The target is Cupin, from Actinomycetota.

Target sequence: MTAPDNPEIGPIGDRVLYEDEHVRIWEMILEPGQRSPLHHHENDYVVVVVEGDHVTVEPDEASEERSGDGYGSVVVEPGQSVFLHKGATEVAINSGVRRYRDIQVELLG

Starting minibinder sequence: SSENFFIEVFLELLRRGLIPPETFIRALAFGVAEDMADEEDVLRVIEEVFSEEDAEVRKKRFEELVREYRKQ

Here is the predicted structure of the unmutated complex.
Amino acid sequence: MTAPDNPEIGPIGDRVLYEDEHVRIWEMILEPGQRSPLHHHENDYVVVVVEGDHVTVEPDEASEERSGDGYGSVVVEPGQSVFLHKGATEVAINSGVRRYRDIQVELLG
Amino acid sequence: SSENFFIEVFLELLRRGLIPPETFIRALAFGVAEDMADEEDVLRVIEEVFSEEDAEVRKKRFEELVREYRKQ
């Protein structure tokens, strides 16, 4: 039996654009083939795609009890949005040929 | 206007009761200041979702916040 691992968890995006007591808005930019850091969504959130064509989400199998909501490979379009429940631990990968940029709105309650 | 998705997200959040009106106004003012939302479109949405009296106050607040965010 291996000891529990707590892999270093990075932020869900590249930088925070705006925050108040109810929301935190992030930007993430991934060039083709680029991977995000491993990250965990502690809050429900909305993803809005600003640019991109294809994203792959890889859940962390070892640490995620609630990752059943993780996305696989998906085609994305600018203007697309999706509401996602908290709990996933994952890496996002730009598996397309265009720059991927999204805005993520965390709901802080 | 070039981009309305920012408005649509926050409008949905407001209508679901997931954010209060002040957060709606602040976030949209930030979006306008960062060119992620069109100012005239935001003003129209404020007119649509709030009562006439509330909309007057909130438009003034919104315009004030846009100026404030642009200074940063």

All structures and binding outcomes described here are predictions from computed models, and none has been measured.

## Candidate 1: position 20

The starting design serves as the baseline. The first replacement, p.Pro20Ile, removes a binder loop proline that rests against target His22. With it, the binder is predicted to grip the target far worse. No reliable bound arrangement emerges. Proline restricts the backbone, so it may hold this loop in a shape that isoleucine cannot maintain.

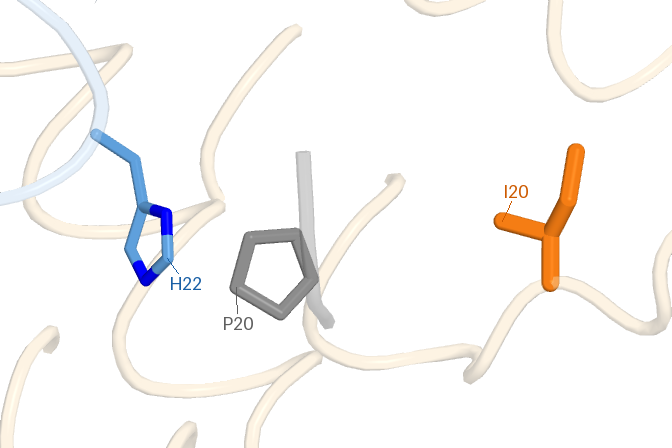
Replacement p.Pro20Ile overlaid on the baseline pose near His22, with the old side chain gray, the new one orange and target residues blue. Only one of the repeated predictions is pictured each time, with dashes for its possible hydrogen bonds; the text follows the consensus of the predictions, so the two can differ.

## Candidate 2: positions 6, 10 and 26

This candidate combines p.Phe6Asp, p.Phe10Tyr and p.Arg26Met. In the binder's first helix, Phe6 grazes target Ile25 and Ile103, while Phe10 lies against target Ile25 and Val105; Arg26, in the second helix, meets target Tyr18. If these replacements are introduced, binding is expected to weaken greatly. The model finds no convincing placement. Adding a charge and a hydroxyl beside nonpolar side chains is plausibly costly, but this candidate cannot apportion the loss.

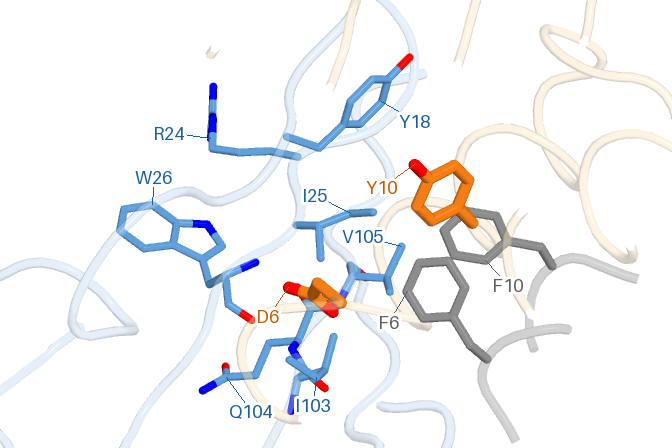
Replacements p.Phe10Tyr and p.Phe6Asp overlaid on the baseline pose, near target residues including Ile25, Ile103 and Val105.

## Candidate 3: position 10

Here p.Phe10Tyr stands alone, adding a hydroxyl to the ring that contacts target Ile25 and Val105. Its predicted effect is to weaken binding severely. Again the binder has no dependable pose, so this replacement could by itself account for the previous result. The hydroxyl probably lacks either room or a hydrogen-bond partner on this hydrophobic patch.

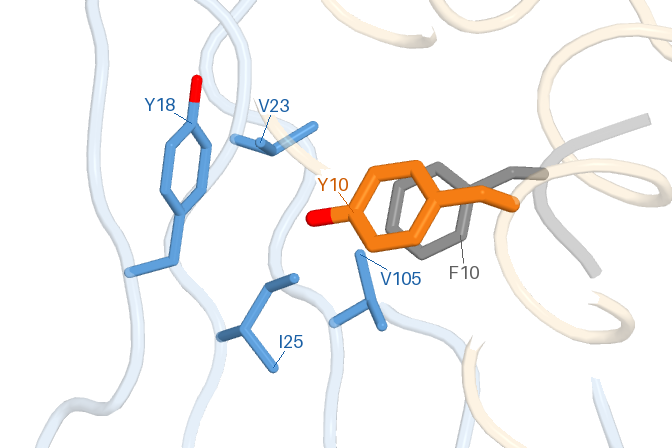
Replacement p.Phe10Tyr with target Tyr18, Val23, Ile25 and Val105.

## Candidate 4: positions 26, 30 and 69

Replacements p.Arg26Ser, p.Phe30Gly and p.Tyr69Asn alter binder residues that all lean on target Tyr18, with Phe30 also reaching target Leu17. With them, the modelled affinity falls steeply, and the binder cannot be placed with confidence. The shorter residues likely leave Tyr18 uncovered, and glycine may also destabilize the second helix. Their separate contributions are unknown.

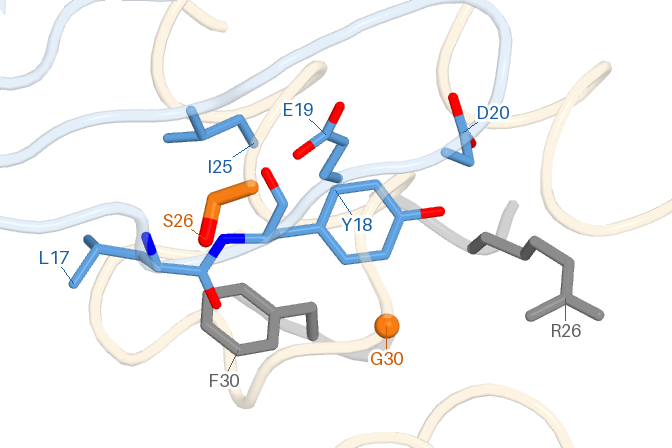
Replacements p.Phe30Gly and p.Arg26Ser overlaid on the baseline pose, near target residues including Leu17 and Tyr18.

## Candidate 5: position 3

Replacement p.Glu3Lys reverses a charge near the start of the binder's first helix, where glutamate has no lasting contact with the target. Predicted affinity for this variant goes down. Lysine makes no lasting contact either, so the interface offers no explanation. One possibility is that a positive charge is less favorable at a helix's amino end, or near this acidic target.

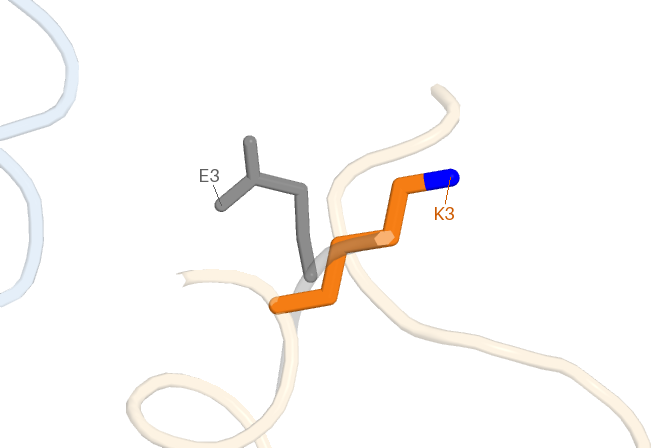
Replacement p.Glu3Lys, with no target residue close enough to draw.

## Candidate 6: position 23

In the binder's second helix, Thr23 hydrogen-bonds to target Asp20 and sits against both that residue and target Val23. With p.Thr23Val, the binder is predicted to hold the target less well. It adopts a different pose, in which the new valine has no consistent partner. Valine resembles threonine in shape but lacks its hydroxyl, which suggests that the bond to Asp20 helps position the binder.

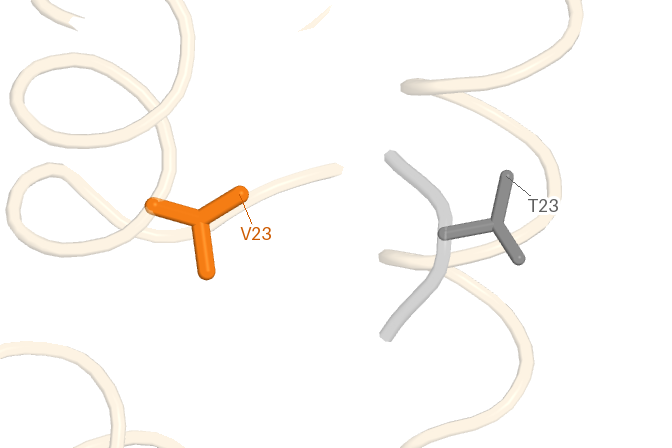
Replacement p.Thr23Val with the old binder overlaid on the new pose and no target residue close enough to draw.

## Candidate 7: positions 30, 36 and 69

This candidate carries p.Phe30Trp, p.Met36Gln and p.Tyr69Leu. In the baseline, binder Phe30 covers target Leu17 and Tyr18, the loop residue Met36 touches target Ile103, and Tyr69, in the fourth helix, meets target Tyr18. If all three are introduced, computed binding weakens sharply.

Trp30 keeps the old partners and adds a hydrogen bond to the backbone of target Leu17. Gln36, however, only brushes target Arg101, and Leu69 does not engage the target. The lost nonpolar packing may outweigh the new bond, although tryptophan's bulk could also contribute.

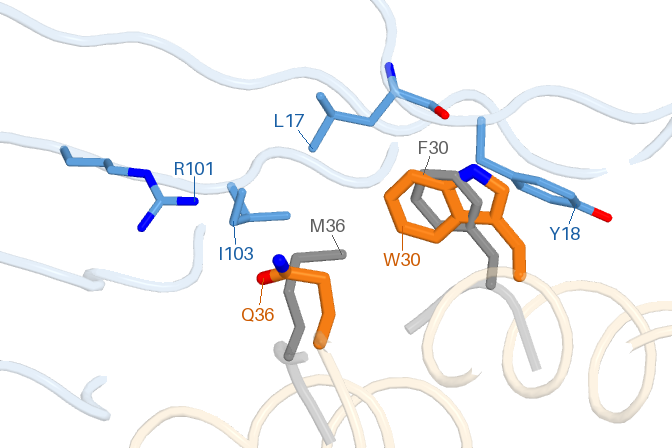
Replacements p.Phe30Trp and p.Met36Gln with target Leu17, Tyr18, Arg101 and Ile103.

## Candidate 8: positions 2, 12 and 55

Replacements p.Ser2Pro and p.Glu12Asn lie in the binder's first helix and p.Ala55Val in its fourth. None of the old residues has a persistent target contact. What the set does to predicted binding is strengthen it, and this candidate becomes the baseline.

The new residues also stay clear of the target, but binder Arg16 now rests on target Phe83. A small adjustment of the first helix might be responsible, since proline is well tolerated at a helix's start. No single replacement can be credited.

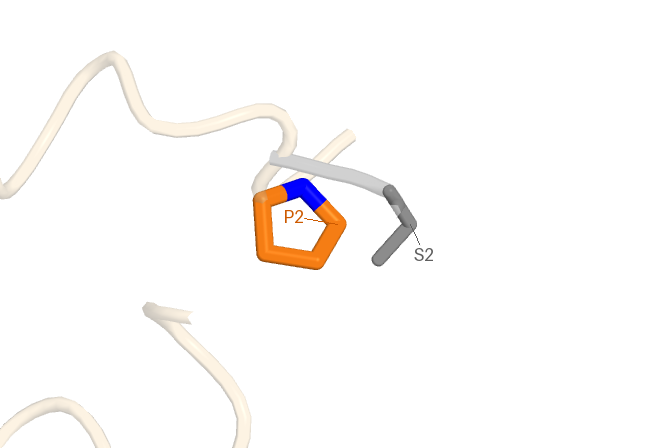
Replacement p.Ser2Pro with the old binder overlaid on the new pose and no target residue close enough to draw.

## Candidate 9: positions 23, 35 and 45

The next set is p.Thr23Ser, p.Asp35Gly and p.Val45Ala. Binder Thr23 hydrogen-bonds to target Asp20 and now lies against target Asp20, His22 and Val23; binder Asp35, in a loop, and Val45, in the third helix, have no regular target partners. With these replacements, modelled affinity rises, and all three pass into the baseline.

Ser23 keeps the hydrogen bond but sheds the packing, while Gly35 and Ala45 remain off the interface. Binder Phe10 and Ile19 gain contact with target Val23, and binder Ala27 with target Tyr18, whereas binder Phe5 leaves target Val48. The smaller serine may let its neighbors settle closer, though its effect is not isolated.

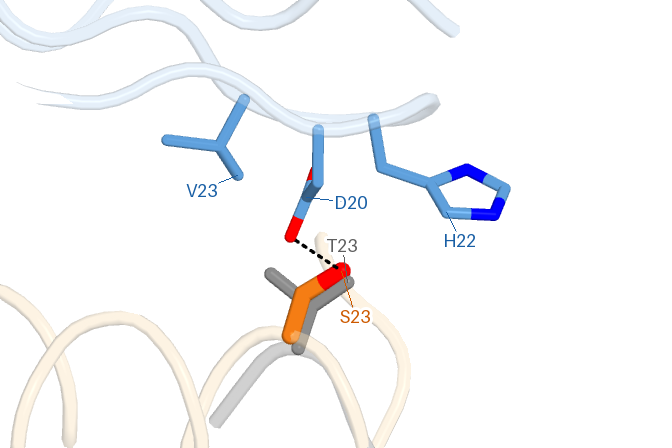
Replacement p.Thr23Ser with target Asp20, His22 and Val23.

## Candidate 10: positions 5, 10 and 18

Replacements p.Phe5Ile, p.Phe10Lys and p.Leu18Ile come together. Binder Phe5 touches target Pro78 and Gly79, Phe10 contacts target Val23, Ile25 and Val105, and the binder's loop residue Leu18 meets target Phe83 and Leu107. Predicted affinity for this variant drops a long way, and no credible complex is obtained. Lysine is the likeliest cause, since it brings a charge to a patch that already disfavors tyrosine, but the isoleucines may share in the loss.

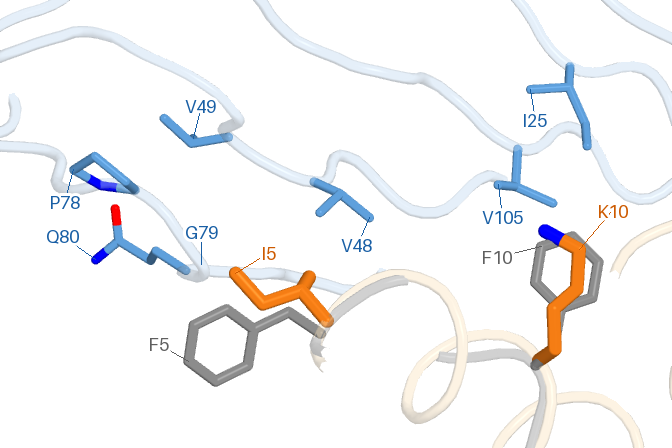
Replacements p.Phe5Ile and p.Phe10Lys overlaid on the baseline pose, near target residues including Ile25, Pro78, Gly79 and Val105.

## Candidate 11: position 23

Replacement p.Ser23Tyr exchanges the binder serine that hydrogen-bonds to target Asp20 for an aromatic residue. With it, the predicted grip is much poorer. The pose moves, Tyr23 finds no stable partner, and binder Phe5, Val9 and Leu13 lose target Gly79, Val46 and Leu107, respectively. A hydroxyl alone appears insufficient: it probably needs a short side chain to meet Asp20 without displacing the binder.

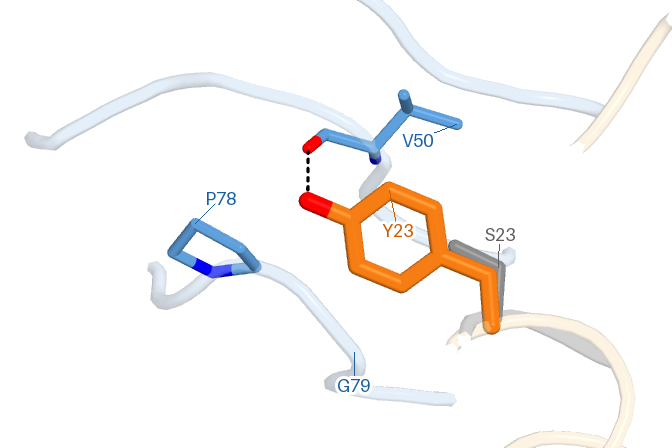
Replacement p.Ser23Tyr with the old binder overlaid on the new pose, showing target Val50, Pro78 and Gly79.

## Candidate 12: positions 9, 19 and 30

This candidate joins p.Val9Ala, p.Ile19Val and p.Phe30Tyr. Binder Val9 sits on target Val46 and Val48, Ile19 on target Val23, and Phe30 on target Leu17 and Tyr18. If these replacements are made, binding is expected to weaken substantially.

Ala9 only skims target Val48, Val19 scarcely reaches target Val23, and Tyr30 retains Leu17 but loses Tyr18. Binder Phe10 also parts from target Val23. Though each replacement is chemically modest, together they seem to loosen the hydrophobic fit.

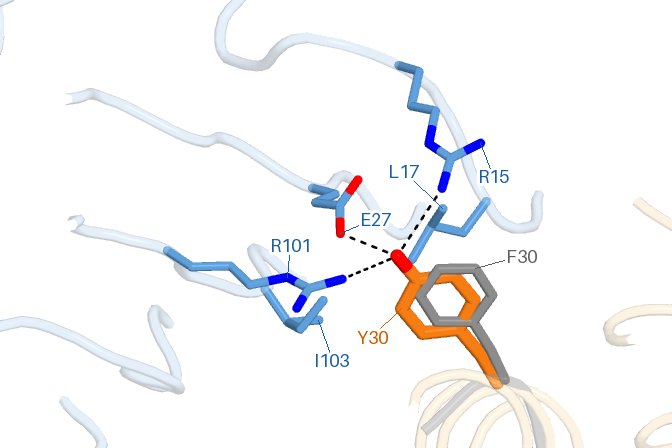
Replacement p.Phe30Tyr with the old binder overlaid on the new pose, near target residues including Leu17, Arg101 and Ile103.

## Candidate 13: positions 9, 23 and 26

Replacements p.Val9Gln, p.Ser23Arg and p.Arg26Phe alter the binder's contacts with target Val46 and Val48, Asp20, and Tyr18, respectively. Their joint effect in the model is a major weakening of binding, with no well-defined pose. Glutamine is polar for a site between valines, and arginine, though able to pair with aspartate, may be too long here. Neither these effects nor that of phenylalanine can be separated.

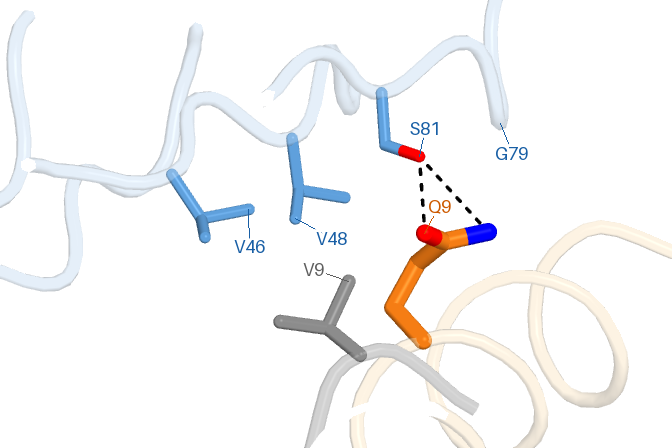
Replacement p.Val9Gln with target Val46, Val48, Gly79 and Ser81.

## Candidate 14: position 5

Replacement p.Phe5Ala removes the ring by which the binder's first helix touches target Pro78 and Gly79. With it, computed affinity rises, and the candidate becomes the baseline. Ala5 still meets Gly79, and binder Pro2 now contacts both Pro78 and Gly79. The ring probably held the helix end away from this target surface, whereas a methyl group allows a closer approach.

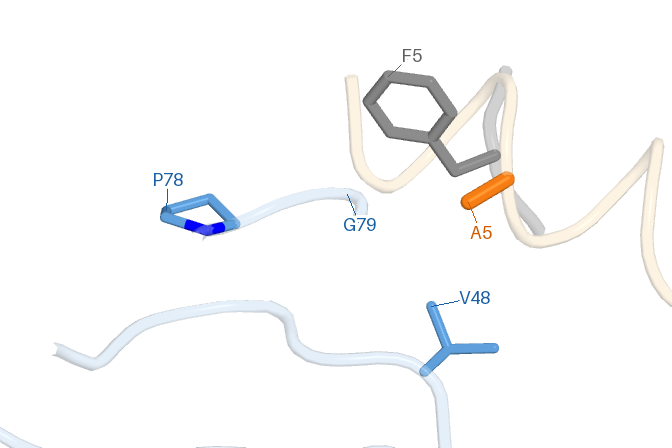
Replacement p.Phe5Ala with target Val48, Pro78 and Gly79.

## Candidate 15: positions 20, 23 and 36

Here p.Pro20Gln, p.Ser23Arg and p.Met36Tyr are combined. Binder Pro20 rests on target His22, Ser23 bonds to target Asp20, and Met36 contacts target Leu17 and Ile103. Predicted affinity for this variant goes far down, and its placement is uncertain. The result fits the earlier losses on replacing Pro20 or enlarging residue 23, so it says little about tyrosine at position 36.

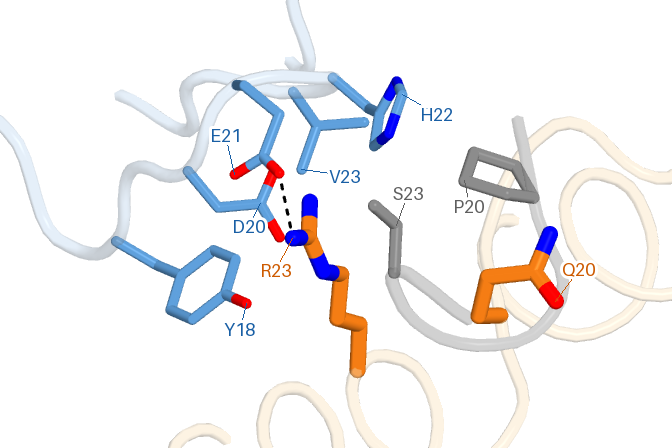
Replacements p.Ser23Arg and p.Pro20Gln near target residues including Asp20, His22 and Val23.

## Candidate 16: positions 52, 57 and 63

Replacement p.Glu52Ser lies in a binder loop, and p.Val57Glu and p.Glu63Arg in the fourth helix; none of the old residues holds a target contact. With them, the binder is predicted to grip about as well as before, and the baseline is kept. The new residues are likewise outside the interface, which probably explains the tolerance.

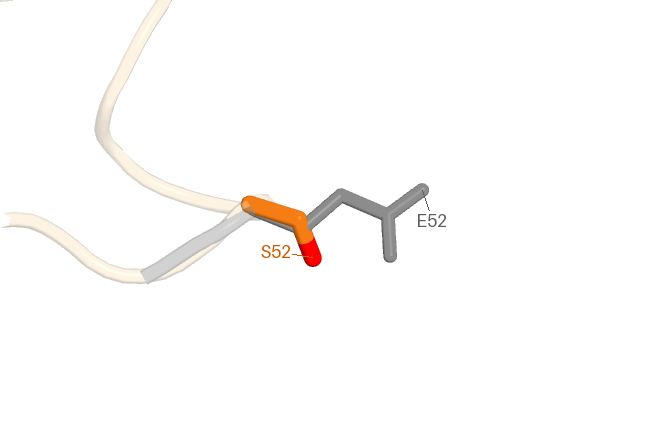
Replacement p.Glu52Ser, with no target residue close enough to draw.

## The resulting design and the target's preferences

The best design is candidate 14, carrying p.Ser2Pro, p.Phe5Ala, p.Glu12Asn, p.Thr23Ser, p.Asp35Gly, p.Val45Ala and p.Ala55Val. It is predicted to bind far better than the starting design, with a confidently modelled interface.

Final sequence: SPENAFIEVFLNLLRRGLIPPESFIRALAFGVAEGMADEEDVLRAIEEVFSEEDVEVRKKRFEELVREYRKQ

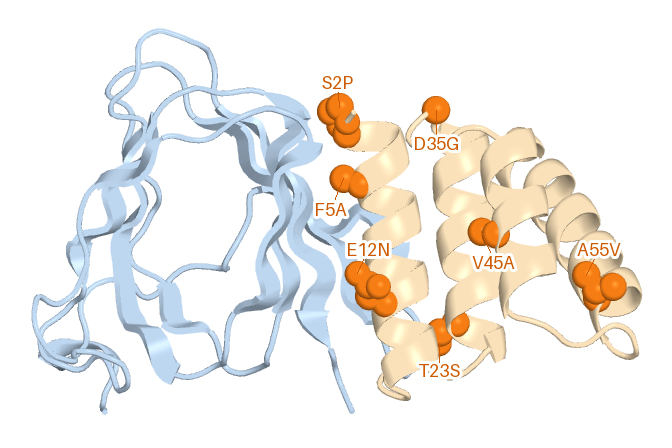
The whole final complex, with the target pale blue, the binder pale orange and side chains that differ from the start as orange spheres.

The predictions favor close nonpolar packing on the target's strands. Binder Phe10 covers target Val23, Ile25 and Val105, supported by Phe6 on target Ile25 and Ile103, Val9 on Val46, and Ile19 on Val23. Binder Leu13, Arg16 and Leu18 cover the patch formed by target Phe83 and Leu107. Binder Arg26, Ala27 and Phe30 surround target Tyr18, while Phe30 and Met36 meet target Leu17. Among these positions, only Phe10 is probed alone, so support for the others rests on contacts and combined replacements.

At the target's loops, the predictions favor compact binder residues: Pro20 against His22, serine or threonine at position 23 bonding to Asp20, and Ala5 with Pro2 beside Pro78 and Gly79. They disfavor polar groups at binder position 10, replacing Pro20, removing the hydroxyl or adding a large side chain at position 23, a positive charge at position 3, and thinning the packing on the target's strands and around Tyr18.